Side-chain swaps in an antibody Fv against an antibiotic biosynthesis monooxygenase

The target is an antibiotic biosynthesis monooxygenase from an Acidobacteriota bacterium.

Target sequence: MKDEPNIARLWTGQTTHQEAEAYYRHVREKVIPKLKEIEGHKAAYVLCRPIGERIEFLVMTVWDSMTSIRKFAGAEAERAVVAPEAKAVLFSFDEFVRHYEILS

Starting Fv, numbered sequentially along each chain: VH: EVQLQESGPGLVKPGGSLSLSCAASGFSISDYSMSWVRQTPERGLEWVAYILRIFNYKYAPSTVKGRFTVSRDNAKNTLYLQMNSLTSEDTAVYYCAAHSVEKRGAFEYWGQGTLVTVSS VL: DIQMTQSPASLSASVGDRVTITCRASENIRNRLAWYQQKPGKSPKLLVYNADSLEEGVPSRFSGSGSGTDFSLTISSLQPEDFATYYCQHYFSVHLTFGSGTKLEIK

Predicted starting complex, target first:
């Protein structure tokens, strides 16, 4: 049996200052709970920083496999999953995510 | 009942400093983003600083940036505005105000206002 | 910075009239617009947020409309207590900007 690395899925989006809390509240209350229901989901990290007049969010989710990610994201796993509620408060966002093998 | 009460009026010479406070009752400021807004007959309403609820990010317009600093003490339920290097252009009625997540940057609670006069 | 152009600067009307006050943004602000009422010697009071959402406790004769760049506040049947100055305000960017106000006088 081989040890397979976990996969990090990275997405970024930006809000205005005024929308930042609404976006974070959506992620905390709607997105993260749904992720916890998916077998193979391991962790979620929501990071932010100010960039000029906007707030950048980096959402990193950790999964045991691409198969588990496809349960969440579907067959086009590199396409971002962005709910209508999130689109309503985002200024801009990645349409495509990046996946990384976690080495340590 | 919800109330915001700014510190009493202030008279300051040009170049001086003044600290305003705003005490809240009937709600917790930790649940809100907080702002300072000033008003004169000539310029109307002008936002001068805010501090966001969840990230403690602060922002102020270029007219006061570097001179005015907003802060809050959630344990004392009090918002502060430190004003330095004051000029006559800073003479105004100063309001504190609160805005929640669902109202974004719309100010749902306002204080009664306090007059700051900067004159020699 | 986003400029807010409010009109008219003043308006006289009679009790029972329907009045409309307008606000134009210099760029698209979606629905991130609020309306305030301010009576002499008092602080501003929120009437409408997100362009068309009525604040709790505000009489139903007040309504807001618009999106993008053009917005309006309507009072469907003017009452004596509606004598005040009305301000629009955007919150689409970090610079929260108010309109210059509309003074509503009751004949």
């Amino acid at each position: 049996m081989k040890d397979e690395p976990n996969i990090a899925r990275l997405w970024t989006g930006q809000t205005t200052h005024q929308e930042a809390e609404a976006y974070y509240r959506h992620v905390r209350e709607k997105v993260i709970p749904k992720l916890k229901e998916i077998e193979g989901h391991k962790a979620a990290y929501v990071l932010c920083r100010p960039i000029g007049e906007r707030i950048e969010f980096l959402v990193m989710t950790v999964w045991d496999s691409m198969t588990s990610i496809r349960k969440f994201a579907g067959a086009e796993a590199e396409r971002a999953v962005v709910a209508p509620e999130a689109k309503a408060v985002l200024f801009s966002f990645d349409e495509f995510v990046r996946h990384y093998e976690i080495l340590s | 009942e919800v109330q915001l009460q700014e510190s009493g009026p202030g008279l300051v010479k040009p170049g001086g400093s003044l600290s305003l406070s705003c005490a809240a009752s009937g709600f917790s400021i930790s649940d809100y983003s907080m702002s300072w807004v000033r008003q004169t007959p000539e310029r109307g309403l002008e936002w001068v600083a805010y501090i966001l609820r969840i990230f403690n990010y602060k922002y102020a317009p270029s007219t006061v940036k570097g001179r005015f600093t907003v802060s809050r003490d959630n344990a004392k339920n009090t918002l502060y505005l430190q004003m330095n290097s004051l000029t006559s252009e800073d003479t105004a009625v100063y309001y504190c105000a609160a805005h929640s997540v669902e109202k974004r940057g719309a100010f749902e609670y306002w204080g009664q206002g306090t007059l700051v006069t900067v004159s020699s | 910075d986003i400029q807010m152009t409010q009109s008219p600067a003043s308006l006289s009307a009679s009790v029972g009239d329907r009045v409309t006050i307008t606000c134009r943004a210099s760029e698209n602000i979606r629905n991130r617009l609020a309306w305030y009422q301010q009576k002499p010697g008092k602080s501003p009071k929120l009437l409408v947020y997100n362009a068309d959402s009525l604040e709790e406790g505000v009489p139903s004769r007040f309504s807001g409309s618009g999106s993008g760049t053009d917005f309006s506040l309507t009072i469907s049947s003017l009452q004596p207590e509606d004598f005040a100055t009305y301000y629009c305000q955007h919150y689409f960017s970090v610079h929260l900007t108010f309109g210059s106000g509309t003074k509503l006088e009751i004949k």

All structures and outcomes here are computed predictions, not measurements, and real binding may differ.

1. The first round tried heavy R53N on the starting design, the initial reference. This CDR-H2 arginine lay against target E21 and formed a salt bridge with it. Predicted affinity was essentially unchanged, and the swap was not kept. The asparagine hydrogen-bonded to E21 instead, heavy Y50 lost contact with target H17 and partly with Q18, and light R30 and F92 picked up target F91. A neutral donor apparently could replace the charge, although those other shifts may have helped balance the account.

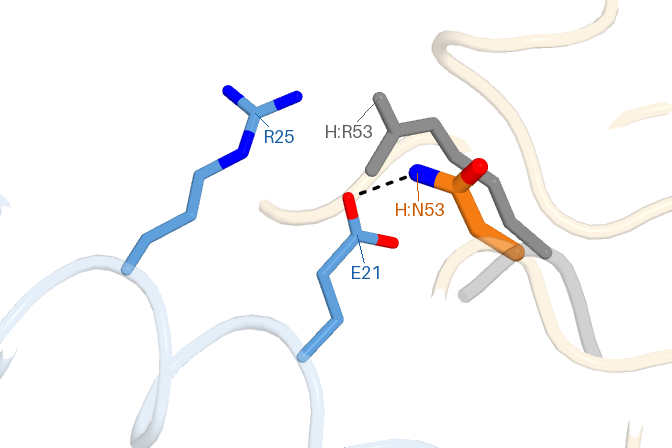
Heavy R53N beside target E21 and R25, with the old side chain in gray, the new one in orange and target residues in blue. Each close-up shows one of several predicted models, with close polar atoms joined by dashes; the discussion ignores those that don't recur across predictions.

2. Heavy S33R replaced a CDR-H1 serine that had no consistent contact with the target. By the model, this design was far less likely to bind. No reliable complex emerged, so there were no new contacts to inspect. Arginine is much longer than serine, and the space beside the target may simply have been too tight for it.

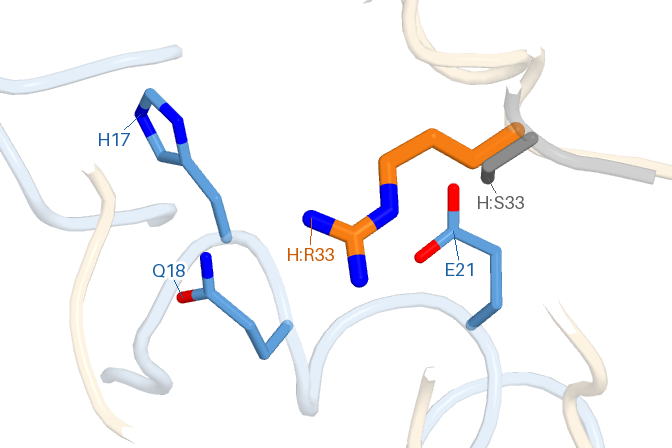
Heavy S33R with target H17, Q18 and E21.

3. Heavy Y57L exchanged a CDR-H2 ring that rested on P50 and I55, in the target's strands. Predicted affinity held level, and the reference stayed. The leucine turned to target H17, while heavy F55 reached target P50, heavy I54 met target A20 and heavy R104 met target V89. A fairly large hydrophobic residue seemed adequate here, with its neighbors making up for the missing ring.

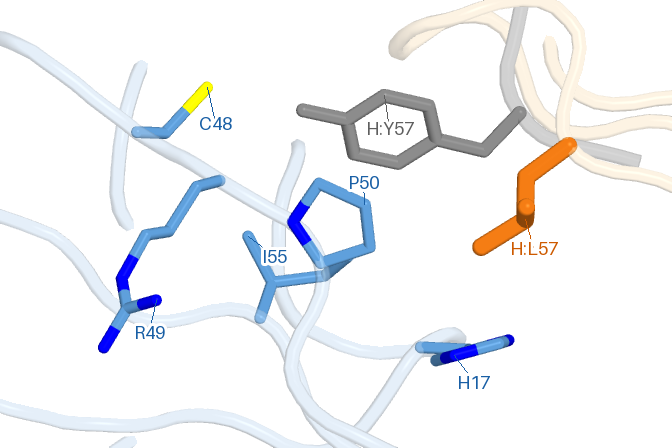
Heavy Y57L among target H17, C48, P50 and I55.

4. Heavy L52V shortened a CDR-H2 leucine that leaned on target H17. The swap was expected to reduce affinity, and the model could not place the Fv with confidence. Valine is still hydrophobic but branches closer to the backbone, so it may have fallen short of the histidine or disturbed the loop.

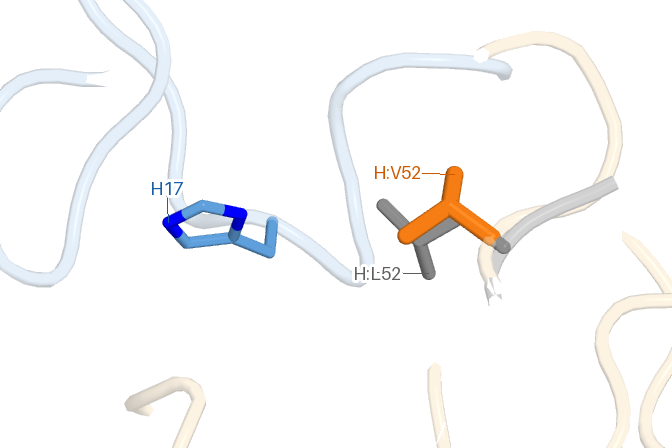
Heavy L52V next to target H17.

5. Three CDR-H2 swaps came together: heavy R53Y, Y57A and Y59T. The arginine had paired with target E21, heavy Y57 had covered target P50 and I55, and heavy Y59 had touched target H17. Predicted affinity was lower, and the binding geometry was uncertain. Giving up a salt bridge and both tyrosine rings probably removed too much at once, but no single swap could be blamed.

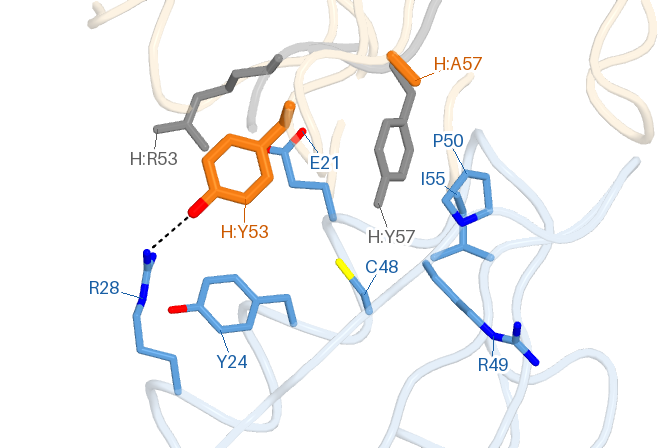
Heavy R53Y and Y57A with target residues including E21, Y24, P50 and I55.

6. This round combined heavy I54V, heavy Y59L and light L96S. Heavy I54 only grazed target E21 and Y24, heavy Y59 lay against target H17, and light L96, in CDR-L3, against target Q18. Predicted affinity decreased sharply, with no dependable model of the complex. Every replacement was smaller than the original, which could have loosened the fit around target H17 and Q18, though their separate effects were unknown.

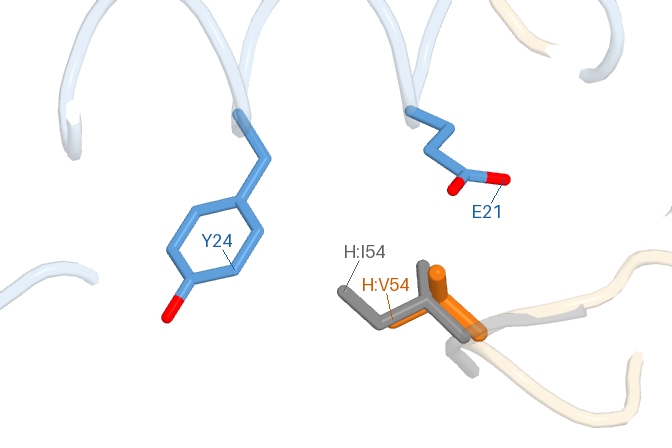
Heavy I54V near target E21 and Y24.

7. Heavy F55Q put a polar side chain in place of a CDR-H2 phenylalanine that contacted target C48. The model judged this design more likely to bind, and it became the reference. The glutamine hardly reached C48, but heavy Y57 gained a hydrogen bond to that residue's backbone, while heavy Y50 lost some packing against target Q18. The benefit was probably indirect: removing the ring may have let the neighboring side chains settle against the target's strands.

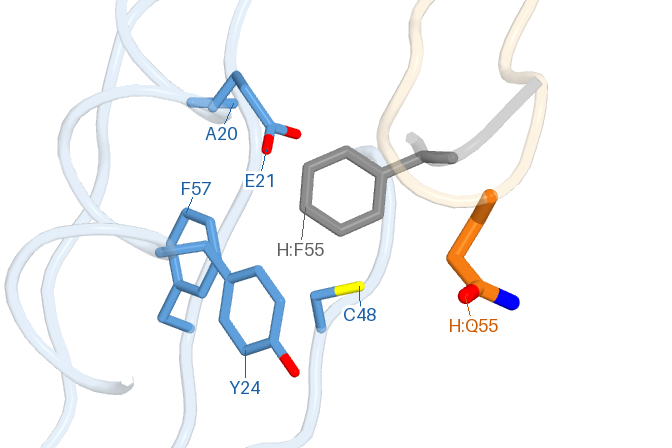
Heavy F55Q with target A20, E21, Y24, C48 and F57.

8. Light L96F enlarged a leucine that, in the new reference, only brushed target Q18. There was no appreciable change in predicted affinity, so the leucine stayed. The phenylalanine did make fuller contact with Q18. There was evidently room for a ring, but more nonpolar surface against this polar residue seemed to offer little.

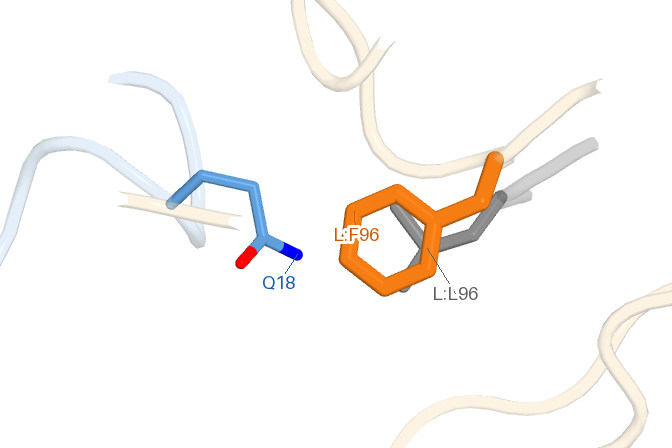
Heavy-chain partner aside, light L96F is shown beside target Q18.

9. Heavy I54N altered an isoleucine that by now nestled against target C48 and F57. A large drop in affinity was predicted, and the Fv no longer had a well-defined position. Asparagine is similar in size but needs hydrogen-bonding partners, which a cysteine and a phenylalanine supply poorly. The likely cost was the loss of a full-sized hydrophobic side chain on a nonpolar patch.

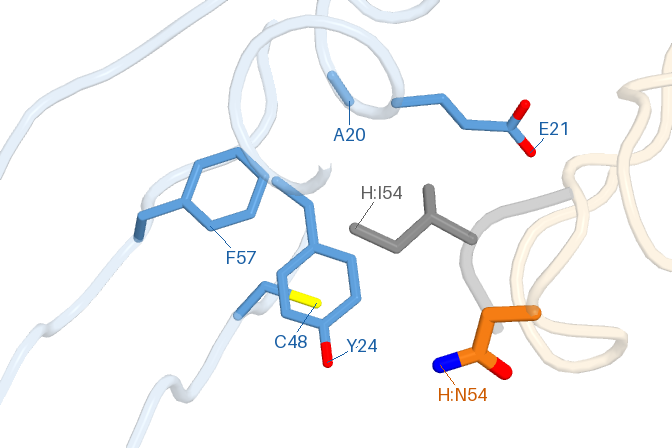
Heavy I54N with target A20, E21, Y24, C48 and F57.

10. Heavy Y50R replaced a CDR-H2 tyrosine that hydrogen-bonded to target H17 and Q18 and rested against the histidine. Predicted affinity decreased. The arginine made only glancing contact with either residue. Heavy Y59 and light V94 found new hydrogen bonds to target H17 and E53, respectively, but heavy Y57 lost its bond to the target C48 backbone and heavy E102 its salt bridge to target R25. The rigid tyrosine probably held its hydroxyl in a position that a flexible, charged side chain could not match.

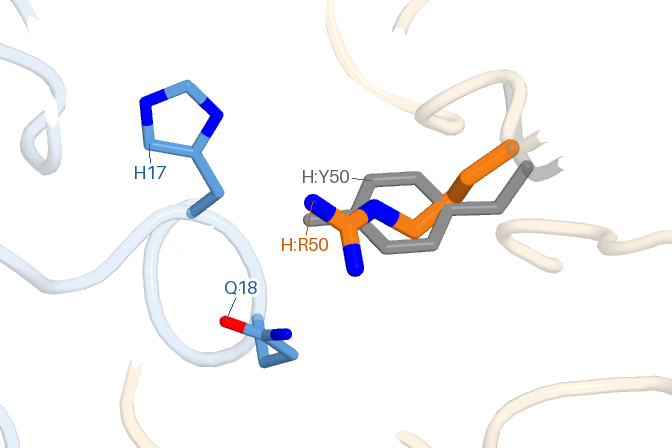
Heavy Y50R facing target H17 and Q18.

11. Light V94S changed a CDR-L3 valine that sat against target H17, in a helix, and E53, in a loop. This swap was expected to enhance affinity and was carried forward with heavy F55Q. The serine kept those contacts and added hydrogen bonds to the backbones of both residues and to the H17 side chain. Heavy Y59 also bonded to and lay against target E53, and heavy Y50 regained its packing with target Q18. The site appeared to suit a small hydroxyl that could satisfy polar groups the valine had merely covered.

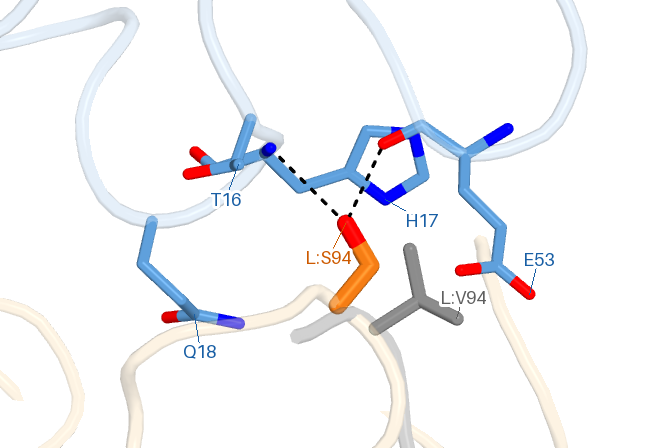
Light V94S among target T16, H17, Q18 and E53.

12. Light N31D added a negative charge at a CDR-L1 position with no lasting target contact. By the model, the design was about as likely to bind as the reference, which was retained. The aspartate also stayed clear of the target, presumably why it mattered little. Light S94 lost its bond to the target H17 side chain without an evident penalty.

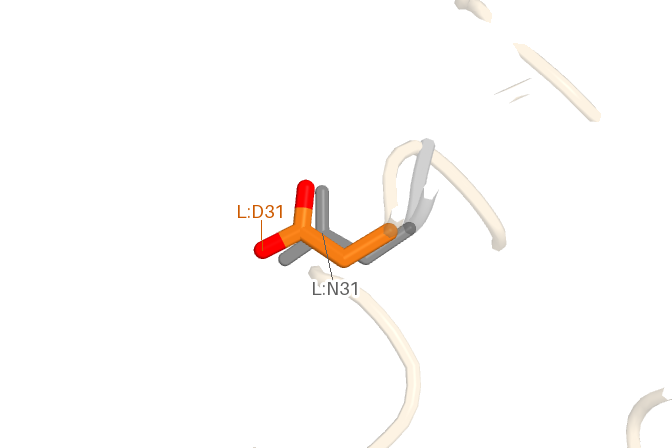
Light N31D, with no target residue near enough to be drawn.

13. Light N31D returned alongside heavy H99W and light S93Q. Heavy H99, in CDR-H3, and light S93, in CDR-L3, each made only marginal contact with target Q18, and light N31 lay outside the interface. Predicted affinity was higher, and all three swaps entered the reference. The tryptophan pressed against target Q18, while heavy Y50 gave up its packing there. Light Q93 just skimmed target T16 and Q18, and light D31 still had no steady partner. Since N31D alone had been neutral, the other swaps probably mattered more. The broad tryptophan ring was a plausible contributor, but it was never tested by itself.

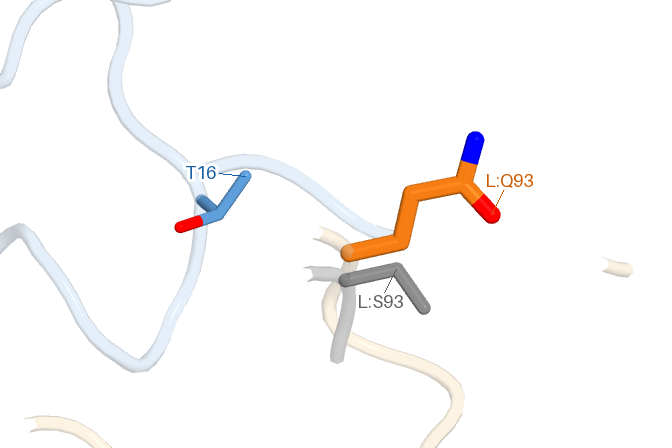
Light S93Q near target T16.

14. Light S94T added a methyl group to the serine, which hydrogen-bonded to target H17 and to the backbones of H17 and E53, and through its own backbone to target Q18. The model made this design less likely to bind. Threonine kept the packing and the bond to the H17 side chain but lost the bonds to the target backbone. The Q18 bond passed to light Q93, and heavy Y59 stopped packing against target E53. Threonine branches like the original valine, and that branch probably kept its hydroxyl from sitting where serine's had.

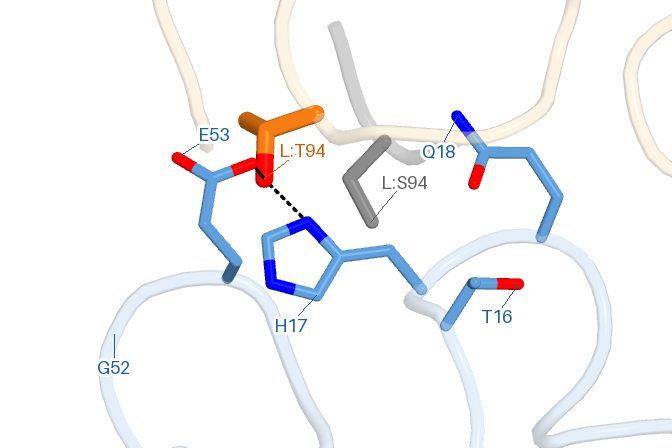
Light S94T with target T16, H17, Q18, G52 and E53.

15. Heavy R53T, light R30L and light S94N were tried together. Heavy R53 had formed the salt bridge to target E21, light R30 in CDR-L1 had bonded to the target A88 backbone, and light S94 had linked target H17, Q18 and E53. The combination was expected to reduce affinity. The threonine hydrogen-bonded to E21, but the leucine found no stable partner. The asparagine preserved the backbone bonds while losing the H17 side-chain bond and the packing with E53. At target Q18, heavy Y50 lost its hydrogen bond and heavy W99 its contact. These scattered losses may have added up, and none could be singled out.

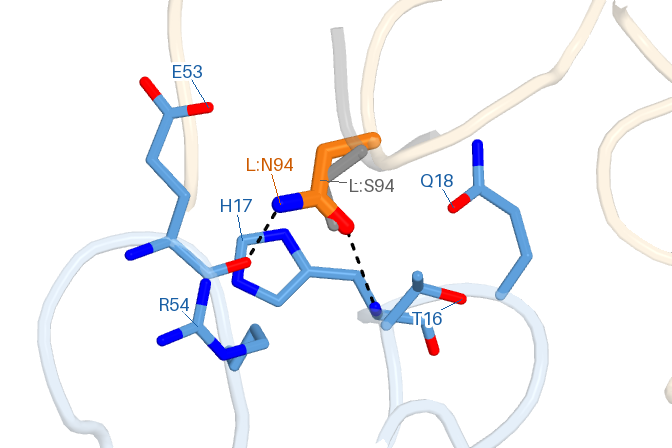
Light S94N with target T16, H17, Q18, E53 and R54.

16. Heavy Y57T removed the ring that now spanned target C48, P50 and I55. Predicted affinity was much lower. The threonine still touched target P50 and I55 and reached H17, while heavy Q55 took over at target C48 with packing and a bond to its backbone. The contacts alone did not explain so large a loss. Given that leucine had been tolerated in the starting design, threonine may have offered too little hydrophobic bulk.

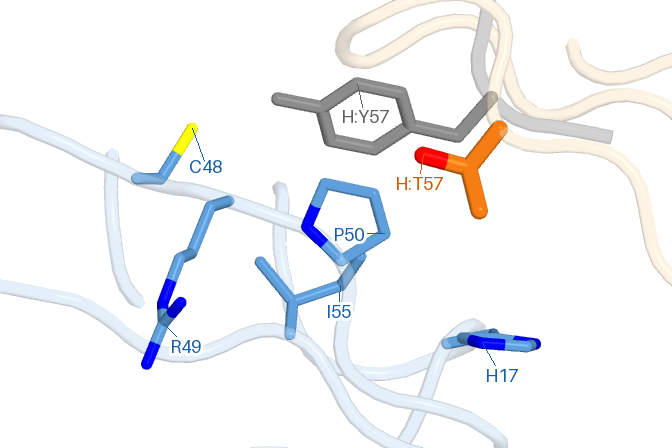
Heavy Y57T among target H17, C48, P50 and I55.

17. Heavy R53F was combined with two CDR-H3 swaps, heavy V101S and R104K. Heavy R53 and R104 had formed salt bridges with target E21 and E19, respectively, and heavy V101 had lain across E21, A22 and R25 on the target helix. The design was far less likely to bind, by the model. The phenylalanine touched E21 without any polar bond, the serine bonded to R25 but lost A22, and the lysine kept the E19 salt bridge. Leaving E21 without that polar partner and thinning the hydrophobic cover on the helix were both plausible causes, which this round could not separate.

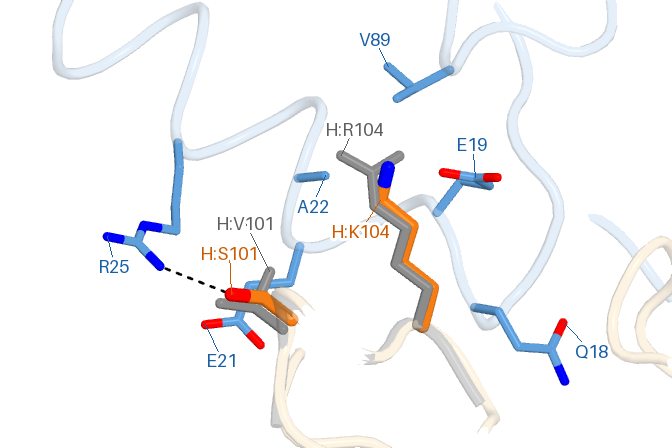
Heavy R104K and V101S with target Q18, E19, E21, A22, R25 and V89.

The best design was the reference from round 13, carrying heavy F55Q and H99W with light N31D, S93Q and V94S. Its predicted affinity was far higher than that of the starting Fv, and its interface was modelled with confidence.

Final Fv: VH: EVQLQESGPGLVKPGGSLSLSCAASGFSISDYSMSWVRQTPERGLEWVAYILRIQNYKYAPSTVKGRFTVSRDNAKNTLYLQMNSLTSEDTAVYYCAAWSVEKRGAFEYWGQGTLVTVSS VL: DIQMTQSPASLSASVGDRVTITCRASENIRDRLAWYQQKPGKSPKLLVYNADSLEEGVPSRFSGSGSGTDFSLTISSLQPEDFATYYCQHYFQSHLTFGSGTKLEIK

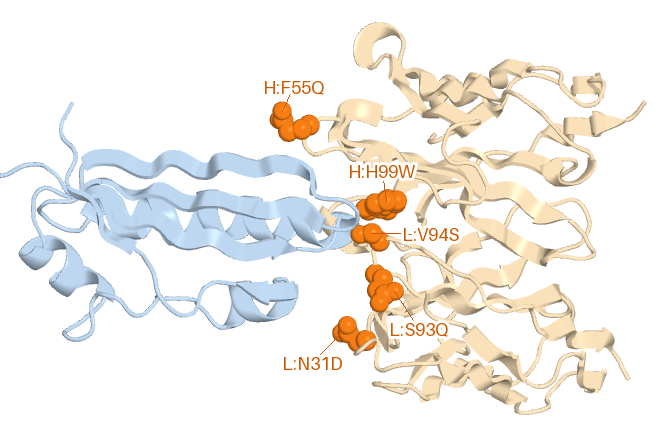
The whole final complex, with the target in pale blue, the Fv in pale orange and the side chains that differ from the start as orange spheres.

The predictions favored a close fit around target H17 and Q18. That meant tyrosine at heavy 50 for its hydrogen bonds, leucine at heavy 52, and a small, unbranched serine at light 94 to reach the backbones of target H17 and E53. Heavy Y59 and W99 added aromatic packing, though neither was tested alone, and light 96 accepted leucine or phenylalanine. Toward the target's strands, the model preferred substantial hydrophobic side chains at heavy 54 and 57, with glutamine rather than phenylalanine at heavy 55.

The helix's charges were met by heavy R53 at target E21, heavy R104 and light R32 at target E19, and heavy E102 at target R25, although asparagine also served at heavy 53. Heavy V101 covered target A22, and light R30 and R32 bonded to the target A88 backbone, but their individual worth was not established. The predictions argued against arginine at heavy 33 or 50, valine at heavy 52, small polar residues at heavy 54 or 57, a branched side chain at light 94, and stripping several contacting side chains at once.